# Mutating a minibinder against GTP cyclohydrolase I

The binder covers a surface of GTP cyclohydrolase I from Lactobacillaceae where strands, loops and short helices meet, presenting tyrosine rings and hydrophobic side chains alongside charged ones. All complexes here are computer models, and all binding outcomes are predictions drawn from them, not measurements.

Target sequence: MFQAGYGRYATYGVIAVLPGEIIDSIWHIIDRNLQGVVPLQNMLNFNLGEKEGKLTITFTEADNAAIKITFDLPYSWNEEFPKEVLAYDDGRSQTILLPSEAS

Starting binder, 76 residues: MSVYERFAVFAEKYPKLRHYAERARRLARNGDPPGLHELNHEVMAAAARHGLERKFAAIFKEMDRAYIKEMLRRLQ

Backbone model:
Amino acid sequence: MFQAGYGRYATYGVIAVLPGEIIDSIWHIIDRNLQGVVPLQNMLNFNLGEKEGKLTITFTEADNAAIKITFDLPYSWNEEFPKEVLAYDDGRSQTILLPSEAS
Amino acid sequence: MSVYERFAVFAEKYPKLRHYAERARRLARNGDPPGLHELNHEVMAAAARHGLERKFAAIFKEMDRAYIKEMLRRLQ
């Protein structure tokens, strides 16, 4: 799941609320920090938060509550950022989306 | 009218995007939501290059939602 080299997209709803560098950071976290470290399922959860005015992104895994990995990013927090995004791999394309788009 | 037909009709209105309409209809007939998702994002990029992104914003969102809904339905 989430092998690099496949088509990677963000929904129009995500593009409207997240800067491209933050979207790119989620892909970099998947490729450099999660791949080969935890088994990746077809739907990934990322919580966006703030630490001392800066963005944090926390990976969680629904099947294992002990898996919770937080990444500190150099970008300023914006209160308009979504609190959560999902990444979905359909086996052909990989897409970052909002939880409201999945319900 | 399905979101895919509305997408195709809307693309036909703009000469620089018109050629995507036939592909949208073919992918919809073939029941290929991943292909329609890829097409939606190709059209997003093309629309941005031609200054048409705002005109398509609602349709891009509807296409994303249709893709996600169908793929999650297939997981069940």
């Amino acid at each position: 799941m989430f092998q690099a080299g496949y088509g990677r997209y963000a929904t129009y709803g995500v593009i409207a609320v997240l800067p491209g560098e933050i979207i790119d950071s989620i892909w970099h976290i998947i490729d450099r920090n999660l791949q080969g470290v935890v088994p990746l399922q077809n739907m990934l959860n990322f919580n966006l938060g703030e630490k001392e005015g800066k963005l944090t992104i926390t990976f969680t895994e629904a099947d294992n509550a002990a898996i919770k990995i937080t990444f500190d990013l150099p970008y300023s927090w914006n209160e308009e950022f979504p609190k959560e995004v999902l990444a979905y791999d359909d086996g052909r394309s990989q897409t970052i989306l909002l939880p409201s788009e999945a319900s | 009218m399905s979101v895919y037909e509305r997408f195709a009709v809307f693309a036909e209105k703009y000469p620089k995007l018109r050629h995507y309409a036939e592909r949208a209809r073919r992918l919809a007939r073939n029941g290929d939501p991943p292909g329609l998702h890829e097409l939606n994002h190709e059209v997003m990029a093309a629309a941005a290059r031609h200054g048409l992104e705002r005109k398509f914003a609602a349709i891009f969102k509807e296409m994303d939602r249709a893709y996600i809904k169908e793929m999650l339905r297939r997981l069940q």

Binder helix 3 faces target Y9, D90, R92, S93 and T95. Helix 4 runs from target Y12 toward Y88 and A102. Each variant is built from, and compared with, the reference: the best design up to that point.

## F60M

Is F60M predicted to bind more weakly or more strongly than the reference? More weakly, so F60 stays. Both side chains rest against target Y12 from helix 4, and the contacts alone do not explain the drop. A flat ring may suit the tyrosine better than a flexible chain does.

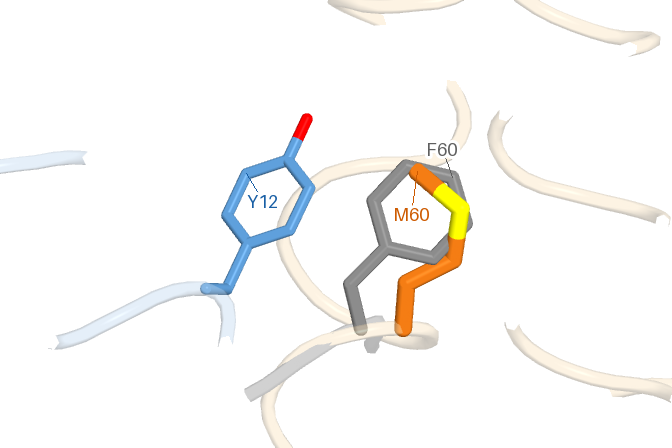
F60M beside target Y12, with the old side chain gray, the new one orange and target residues blue. In every panel, a dashed line is a polar contact in that particular model; the text goes by what most predictions agree on, which may be fewer bonds.

## I68F

Does I68F increase predicted binding, decrease it or leave it unchanged? It increases it, and this variant becomes the reference. On helix 4, isoleucine touches target L97, E101 and A102. Phenylalanine keeps L97 and trades the others for T11, Y88 and T95. The broader ring probably covers this largely uncharged patch more fully.

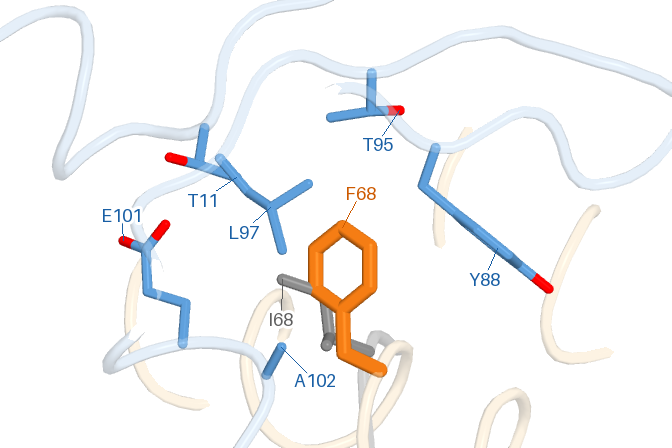
I68F with target T11, Y88, T95, L97, E101 and A102.

## L75D

Is L75D likely to strengthen predicted binding? Yes, the model says so, and D75 is carried forward. Near the end of helix 4, leucine only grazes target Y88. Aspartate lies against it and hydrogen-bonds to both Y88 and target N42, while binder L72 also gains contact with Y88. A carboxylate appears to make use of polar groups that leucine cannot bond with.

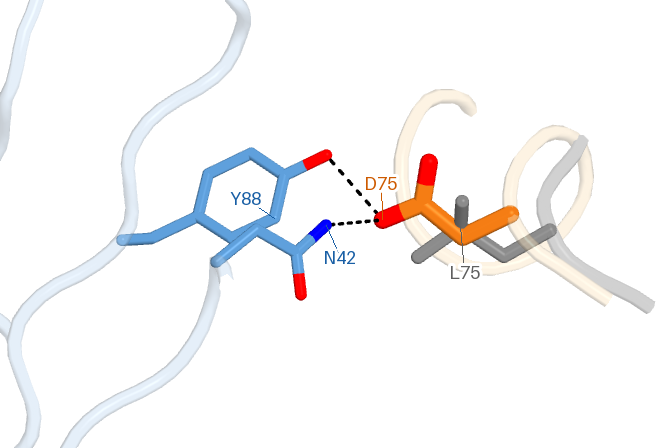
L75D with target N42 and Y88.

## P34W

What effect is P34W expected to have on binding? Essentially none, so P34 remains. This helix 3 proline lies against target D90 and R92. Tryptophan keeps those contacts and adds a hydrogen bond to the D90 backbone. An extra bond need not bring a net gain, perhaps because water could satisfy the same groups.

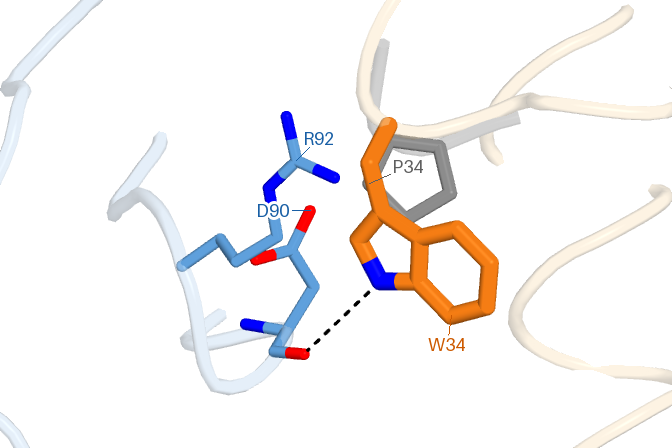
P34W with target D90 and R92.

## M71R

Is M71R predicted to bind more weakly or more strongly? Much more weakly, and it is dropped. Methionine on helix 4 rests against target Y88. Arginine does too, and hydrogen-bonds to the target D90 backbone, but binder P34 loses contact with D90. The long, charged side chain may disturb the fit around that loop.

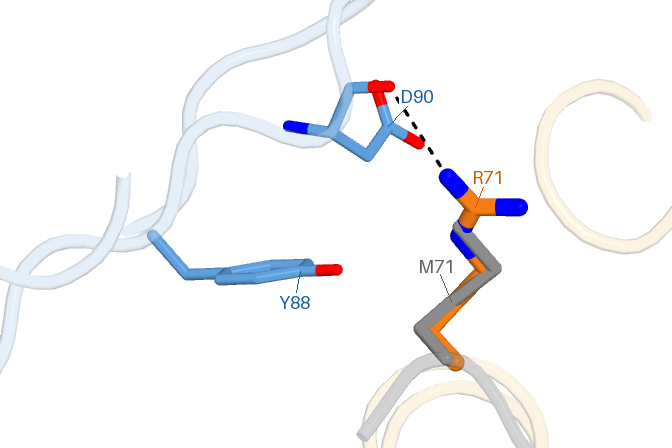
M71R with target Y88 and D90.

## M71F

How does M71F change predicted binding? It decreases it sharply, so M71 stays. The ring touches target D90 as well as Y88, but its binder neighbors lose contacts: P34 with target D90, Y67 with Y88, and F68 with T11. Since phenylalanine is uncharged, crowding is a plausible problem shared with arginine.

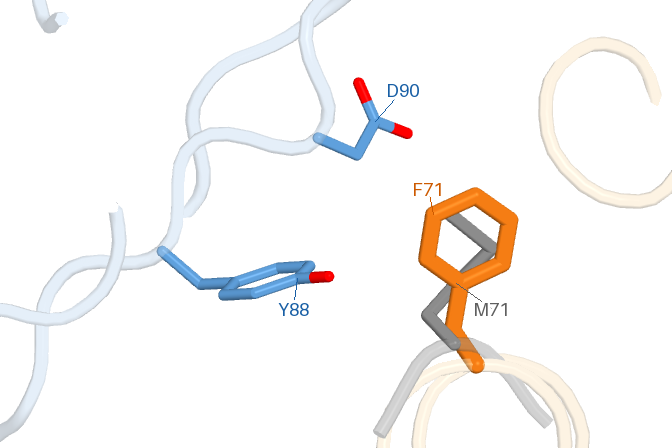
M71F with target Y88 and D90.

## A24V, F60H and D64E

Are A24V, F60H and D64E together expected to strengthen binding? Yes, likely, and all three enter the reference. Position 24, on helix 2, has no lasting target contact either way. H60 keeps a ring against target Y12. Like D64, E64 touches target T11 and hydrogen-bonds to the Y12 backbone, despite the nearby negative charge of target E101. Binder E38 loses contact with target Y9. These contacts do not explain the gain, and no single mutation can take the credit.

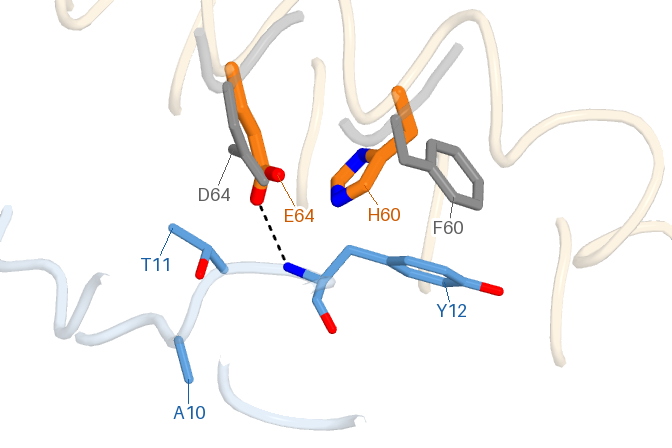
D64E and F60H with target A10, T11 and Y12.

## E53R, A57F and M71N

What is the expected effect of E53R, A57F and M71N together? They are predicted to diminish binding greatly, so none is kept. The binder shifts on the target. Positions 53 and 57 leave target Y12, with F57 meeting target E101 instead, and N71 lacks methionine's contact with target Y88. Binder H60 and K61 also lose Y12, and D75 loses its hydrogen bond to Y88. Both ends of the helix 4 interface suffer, though the blame cannot be divided among the mutations.

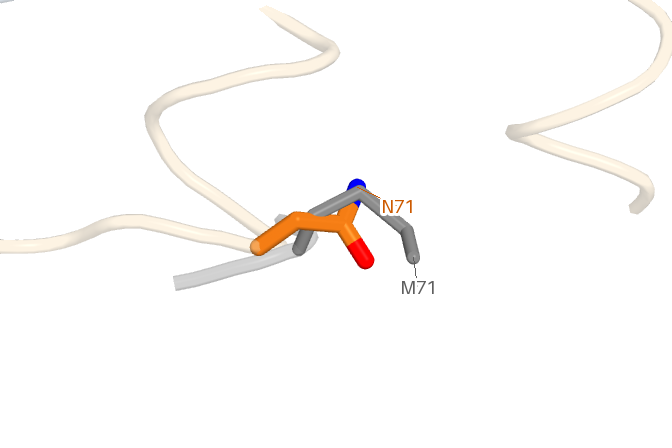
M71N, with the old binder laid onto the new pose and no target residue near enough to draw.

## P34I

Is P34I predicted to bind more weakly or more strongly? Neither; it is roughly equal, and P34 stays. Isoleucine touches target D90 and R92, as proline does. Binder E38 gains a hydrogen bond to target S93, while binder D32 loses its salt bridge to R92 and L72 loses target M43. These changes may offset each other, and the position seems to accept quite different shapes.

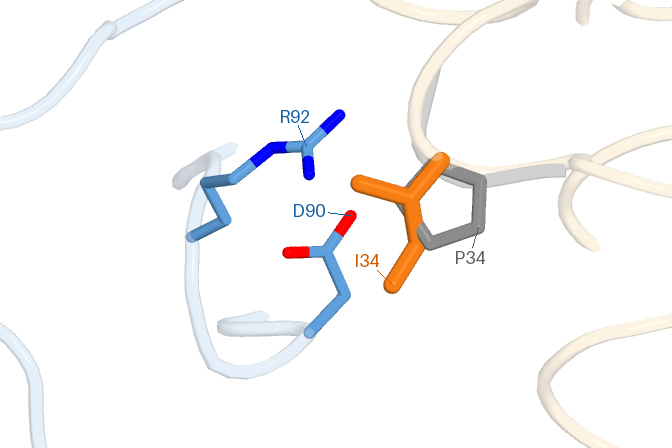
P34I with target D90 and R92.

## Y14H

Does Y14H raise or lower predicted binding? It leaves it about unchanged and is not adopted. Position 14 lies in a binder loop where neither ring makes a lasting target contact, which probably explains the indifference.

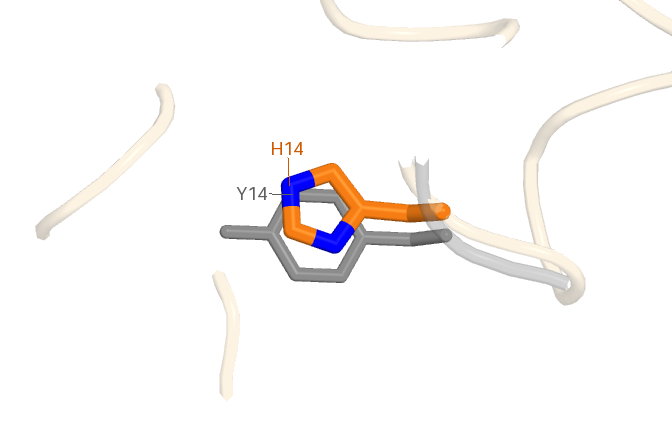
Y14H, with no target residue near enough to draw.

## E53D

Is E53D likely to strengthen modeled binding? No, it is probably neutral, and E53 remains. Glutamate on helix 4 reaches target Y12, whereas the shorter aspartate has no stable contact. Losing this touch at no evident cost suggests that it contributes little.

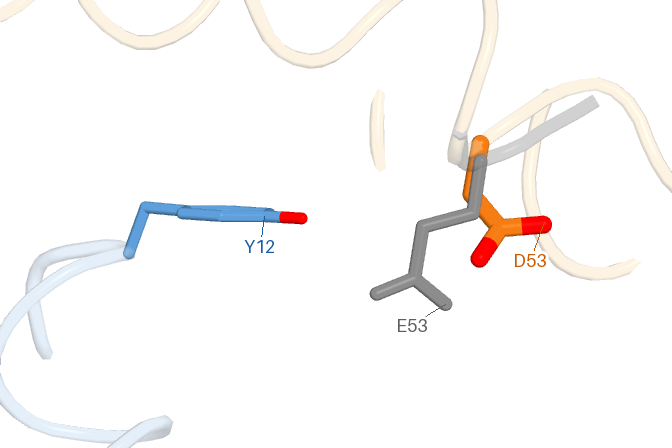
E53D with target Y12.

## E64R

What is E64R expected to do to binding? Diminish it greatly, so E64 stays. Arginine still touches target T11 and replaces a like-charge pairing with a salt bridge to target E101. However, the hydrogen bond to the target Y12 backbone disappears, and binder A57, H60 and K61 all lose Y12. A carboxylate can accept a bond from a backbone NH, which arginine's side chain cannot. That anchor seems worth more than the salt bridge.

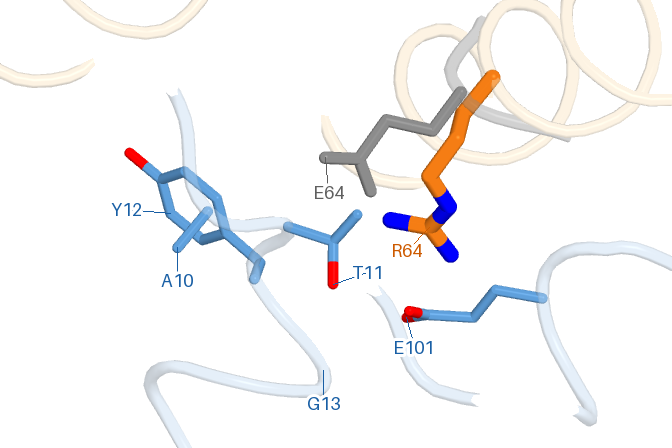
E64R with target A10, T11, Y12, G13 and E101.

## E53Y

Is E53Y expected to bind more weakly or more strongly? Probably neither, and the reference stands. Tyrosine touches target Y12 just as glutamate does. With both a shorter acid and a large ring tolerated, position 53 appears to have little influence.

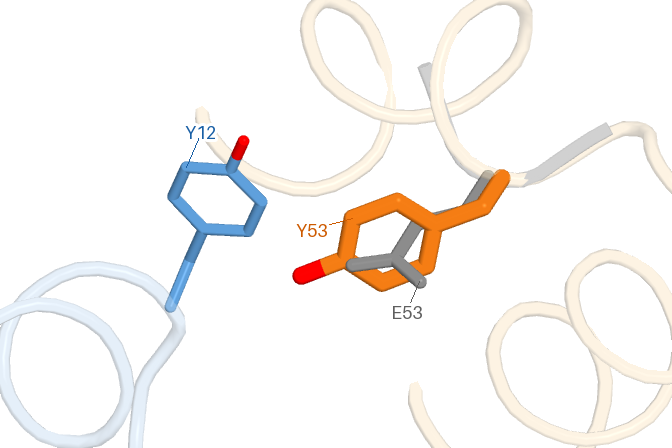
E53Y with target Y12.

## E38Q, E64L and M71Y

How do E38Q, E64L and M71Y together change predicted binding? They decrease it severely and are discarded. The model cannot place this binder reliably, so its new contacts are unknown. Q38 lacks the charge for a salt bridge to target R92, L64 cannot hydrogen-bond through its side chain to target Y12, and Y71 puts a ring where phenylalanine fared poorly. Any of these could contribute.

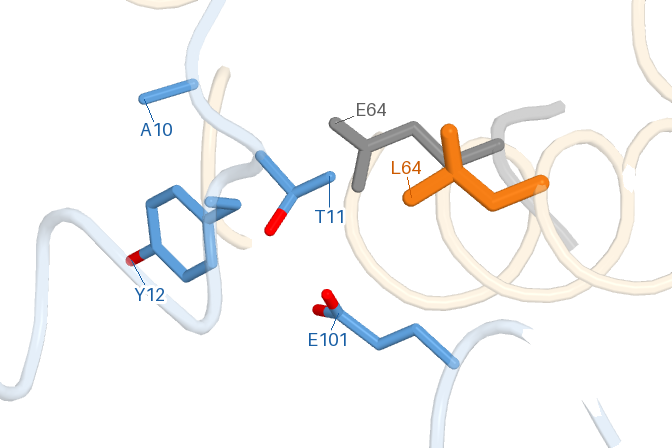
E64L with target A10, T11, Y12 and E101.

## M71I

Is M71I expected to strengthen binding? No, it is predicted to be about neutral, so M71 remains. Isoleucine keeps target Y88 and adds D90. Binder Y67 loses Y88, but P34 keeps the D90 contact that it loses with arginine or phenylalanine. A medium-sized, nonaromatic hydrophobic side chain seems to suit this space.

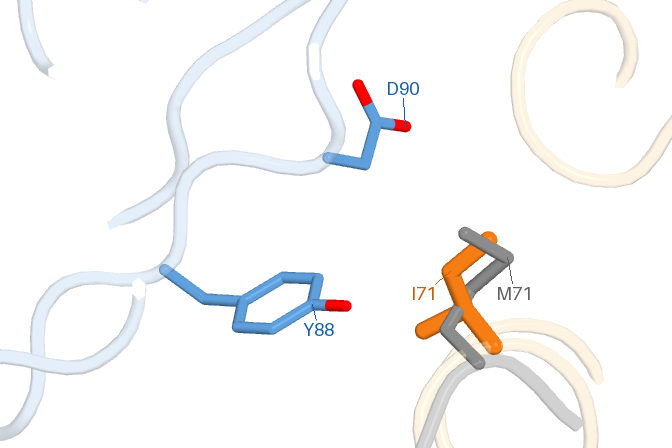
M71I with target Y88 and D90.

## K61F

What is the expected effect of K61F? It is predicted to diminish binding, so K61 is retained. Lysine on helix 4 lies against target Y12, while phenylalanine finds no lasting partner. Lysine's flexible chain may follow the tyrosine's surface in a way that a rigid ring cannot from this position.

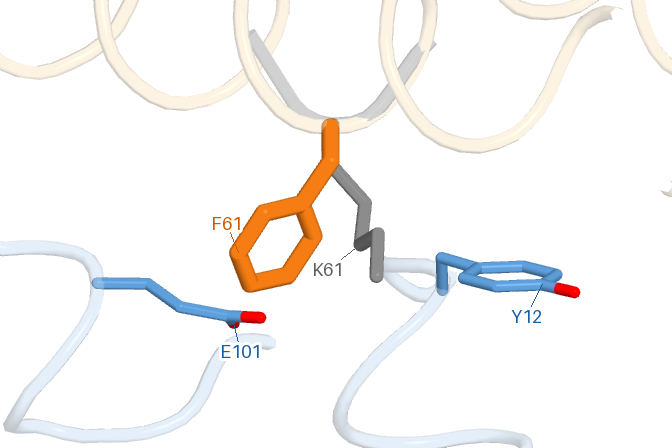
K61F with target Y12 and E101.

## F68R, L72A and D75P

Is the variant with F68R, L72A and D75P predicted to bind more weakly or more strongly? Far more weakly, and none of the three is kept. No dependable binding position emerges. The mutations replace the ring against target T11, Y88, T95 and L97, shorten the leucine touching target M43, Y88 and A102, and remove the carboxylate bonded to target N42 and Y88. Proline may also distort the helix end. Their separate costs are unknown.

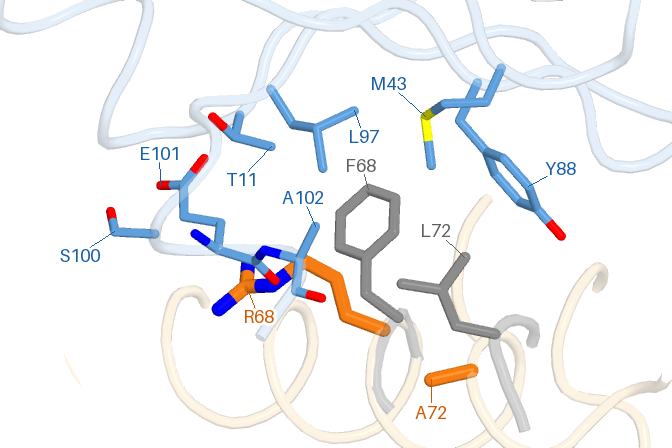
F68R and L72A laid onto the earlier design's pose, with target T11, M43, Y88, L97, S100, E101 and A102.

## V9A

Does V9A raise or lower predicted binding? It is about unchanged, and V9 stays. Neither side chain on helix 1 keeps contact with the target, so trimming it presumably costs the interface nothing.

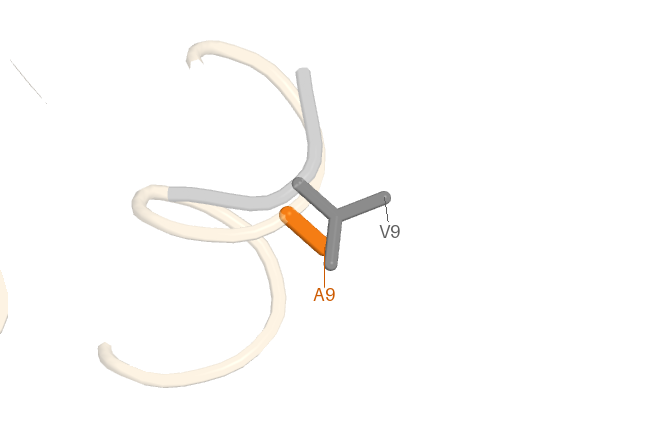
V9A, with no target residue near enough to draw.

## E64M

Is E64M likely to strengthen predicted binding? No, it probably weakens it, and E64 is retained. Methionine keeps target T11 and removes the negative charge near target E101. As with arginine, though, the bond to the target Y12 backbone goes, along with the Y12 contacts of binder A57, H60 and K61. This supports the inference that the acid holds this stretch of helix against Y12.

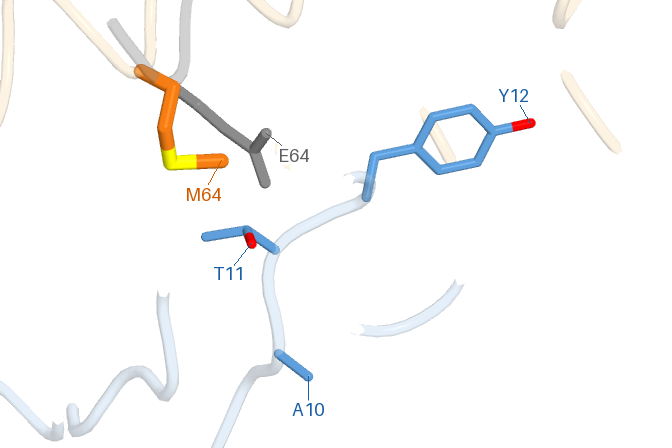
E64M with target A10, T11 and Y12.

## What this target wants

The best design carries A24V, F60H, D64E, I68F and L75D. It is predicted to bind far better than the starting binder, with a confidently modeled interface.

Final binder: MSVYERFAVFAEKYPKLRHYAERVRRLARNGDPPGLHELNHEVMAAAARHGLERKFAAIHKEMERAYFKEMLRRDQ

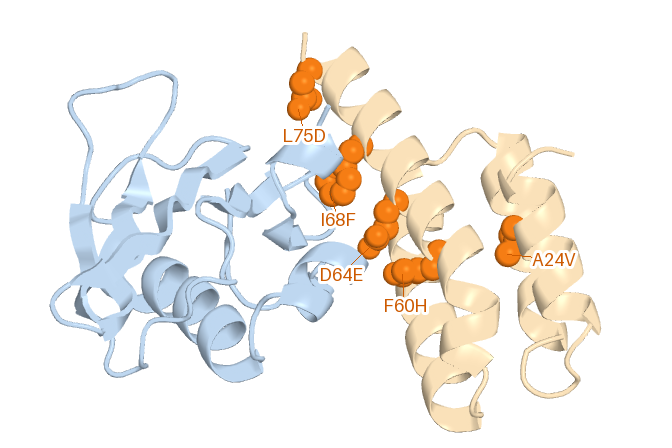
The final complex, with the target pale blue, the binder pale orange and side chains that differ from the start as orange spheres.

The predictions favor a binder whose helix 4 holds both target Y88 and target Y12. Around Y88, they favor phenylalanine at binder position 68, methionine or isoleucine at 71, and aspartate at 75 to bond with target N42 and Y88. Around Y12, they favor an acid at 64 to bond with the backbone, even with target E101 nearby, plus lysine at 61 and probably a ring at 60.

Binder D32 and E38 form salt bridges with target R92, H37 bonds to target T95, Y67 bonds to target D90, and L72 adds hydrophobic contact, but none is tested alone. Binder positions 9, 14, 34 and 53 tolerate the single mutations tried.

The models argue against arginine or phenylalanine at 71, methionine at 60, phenylalanine at 61, and giving up the acid at 64. Above all, they disfavor gaining one attractive contact at the cost of the neighboring side chains' fit.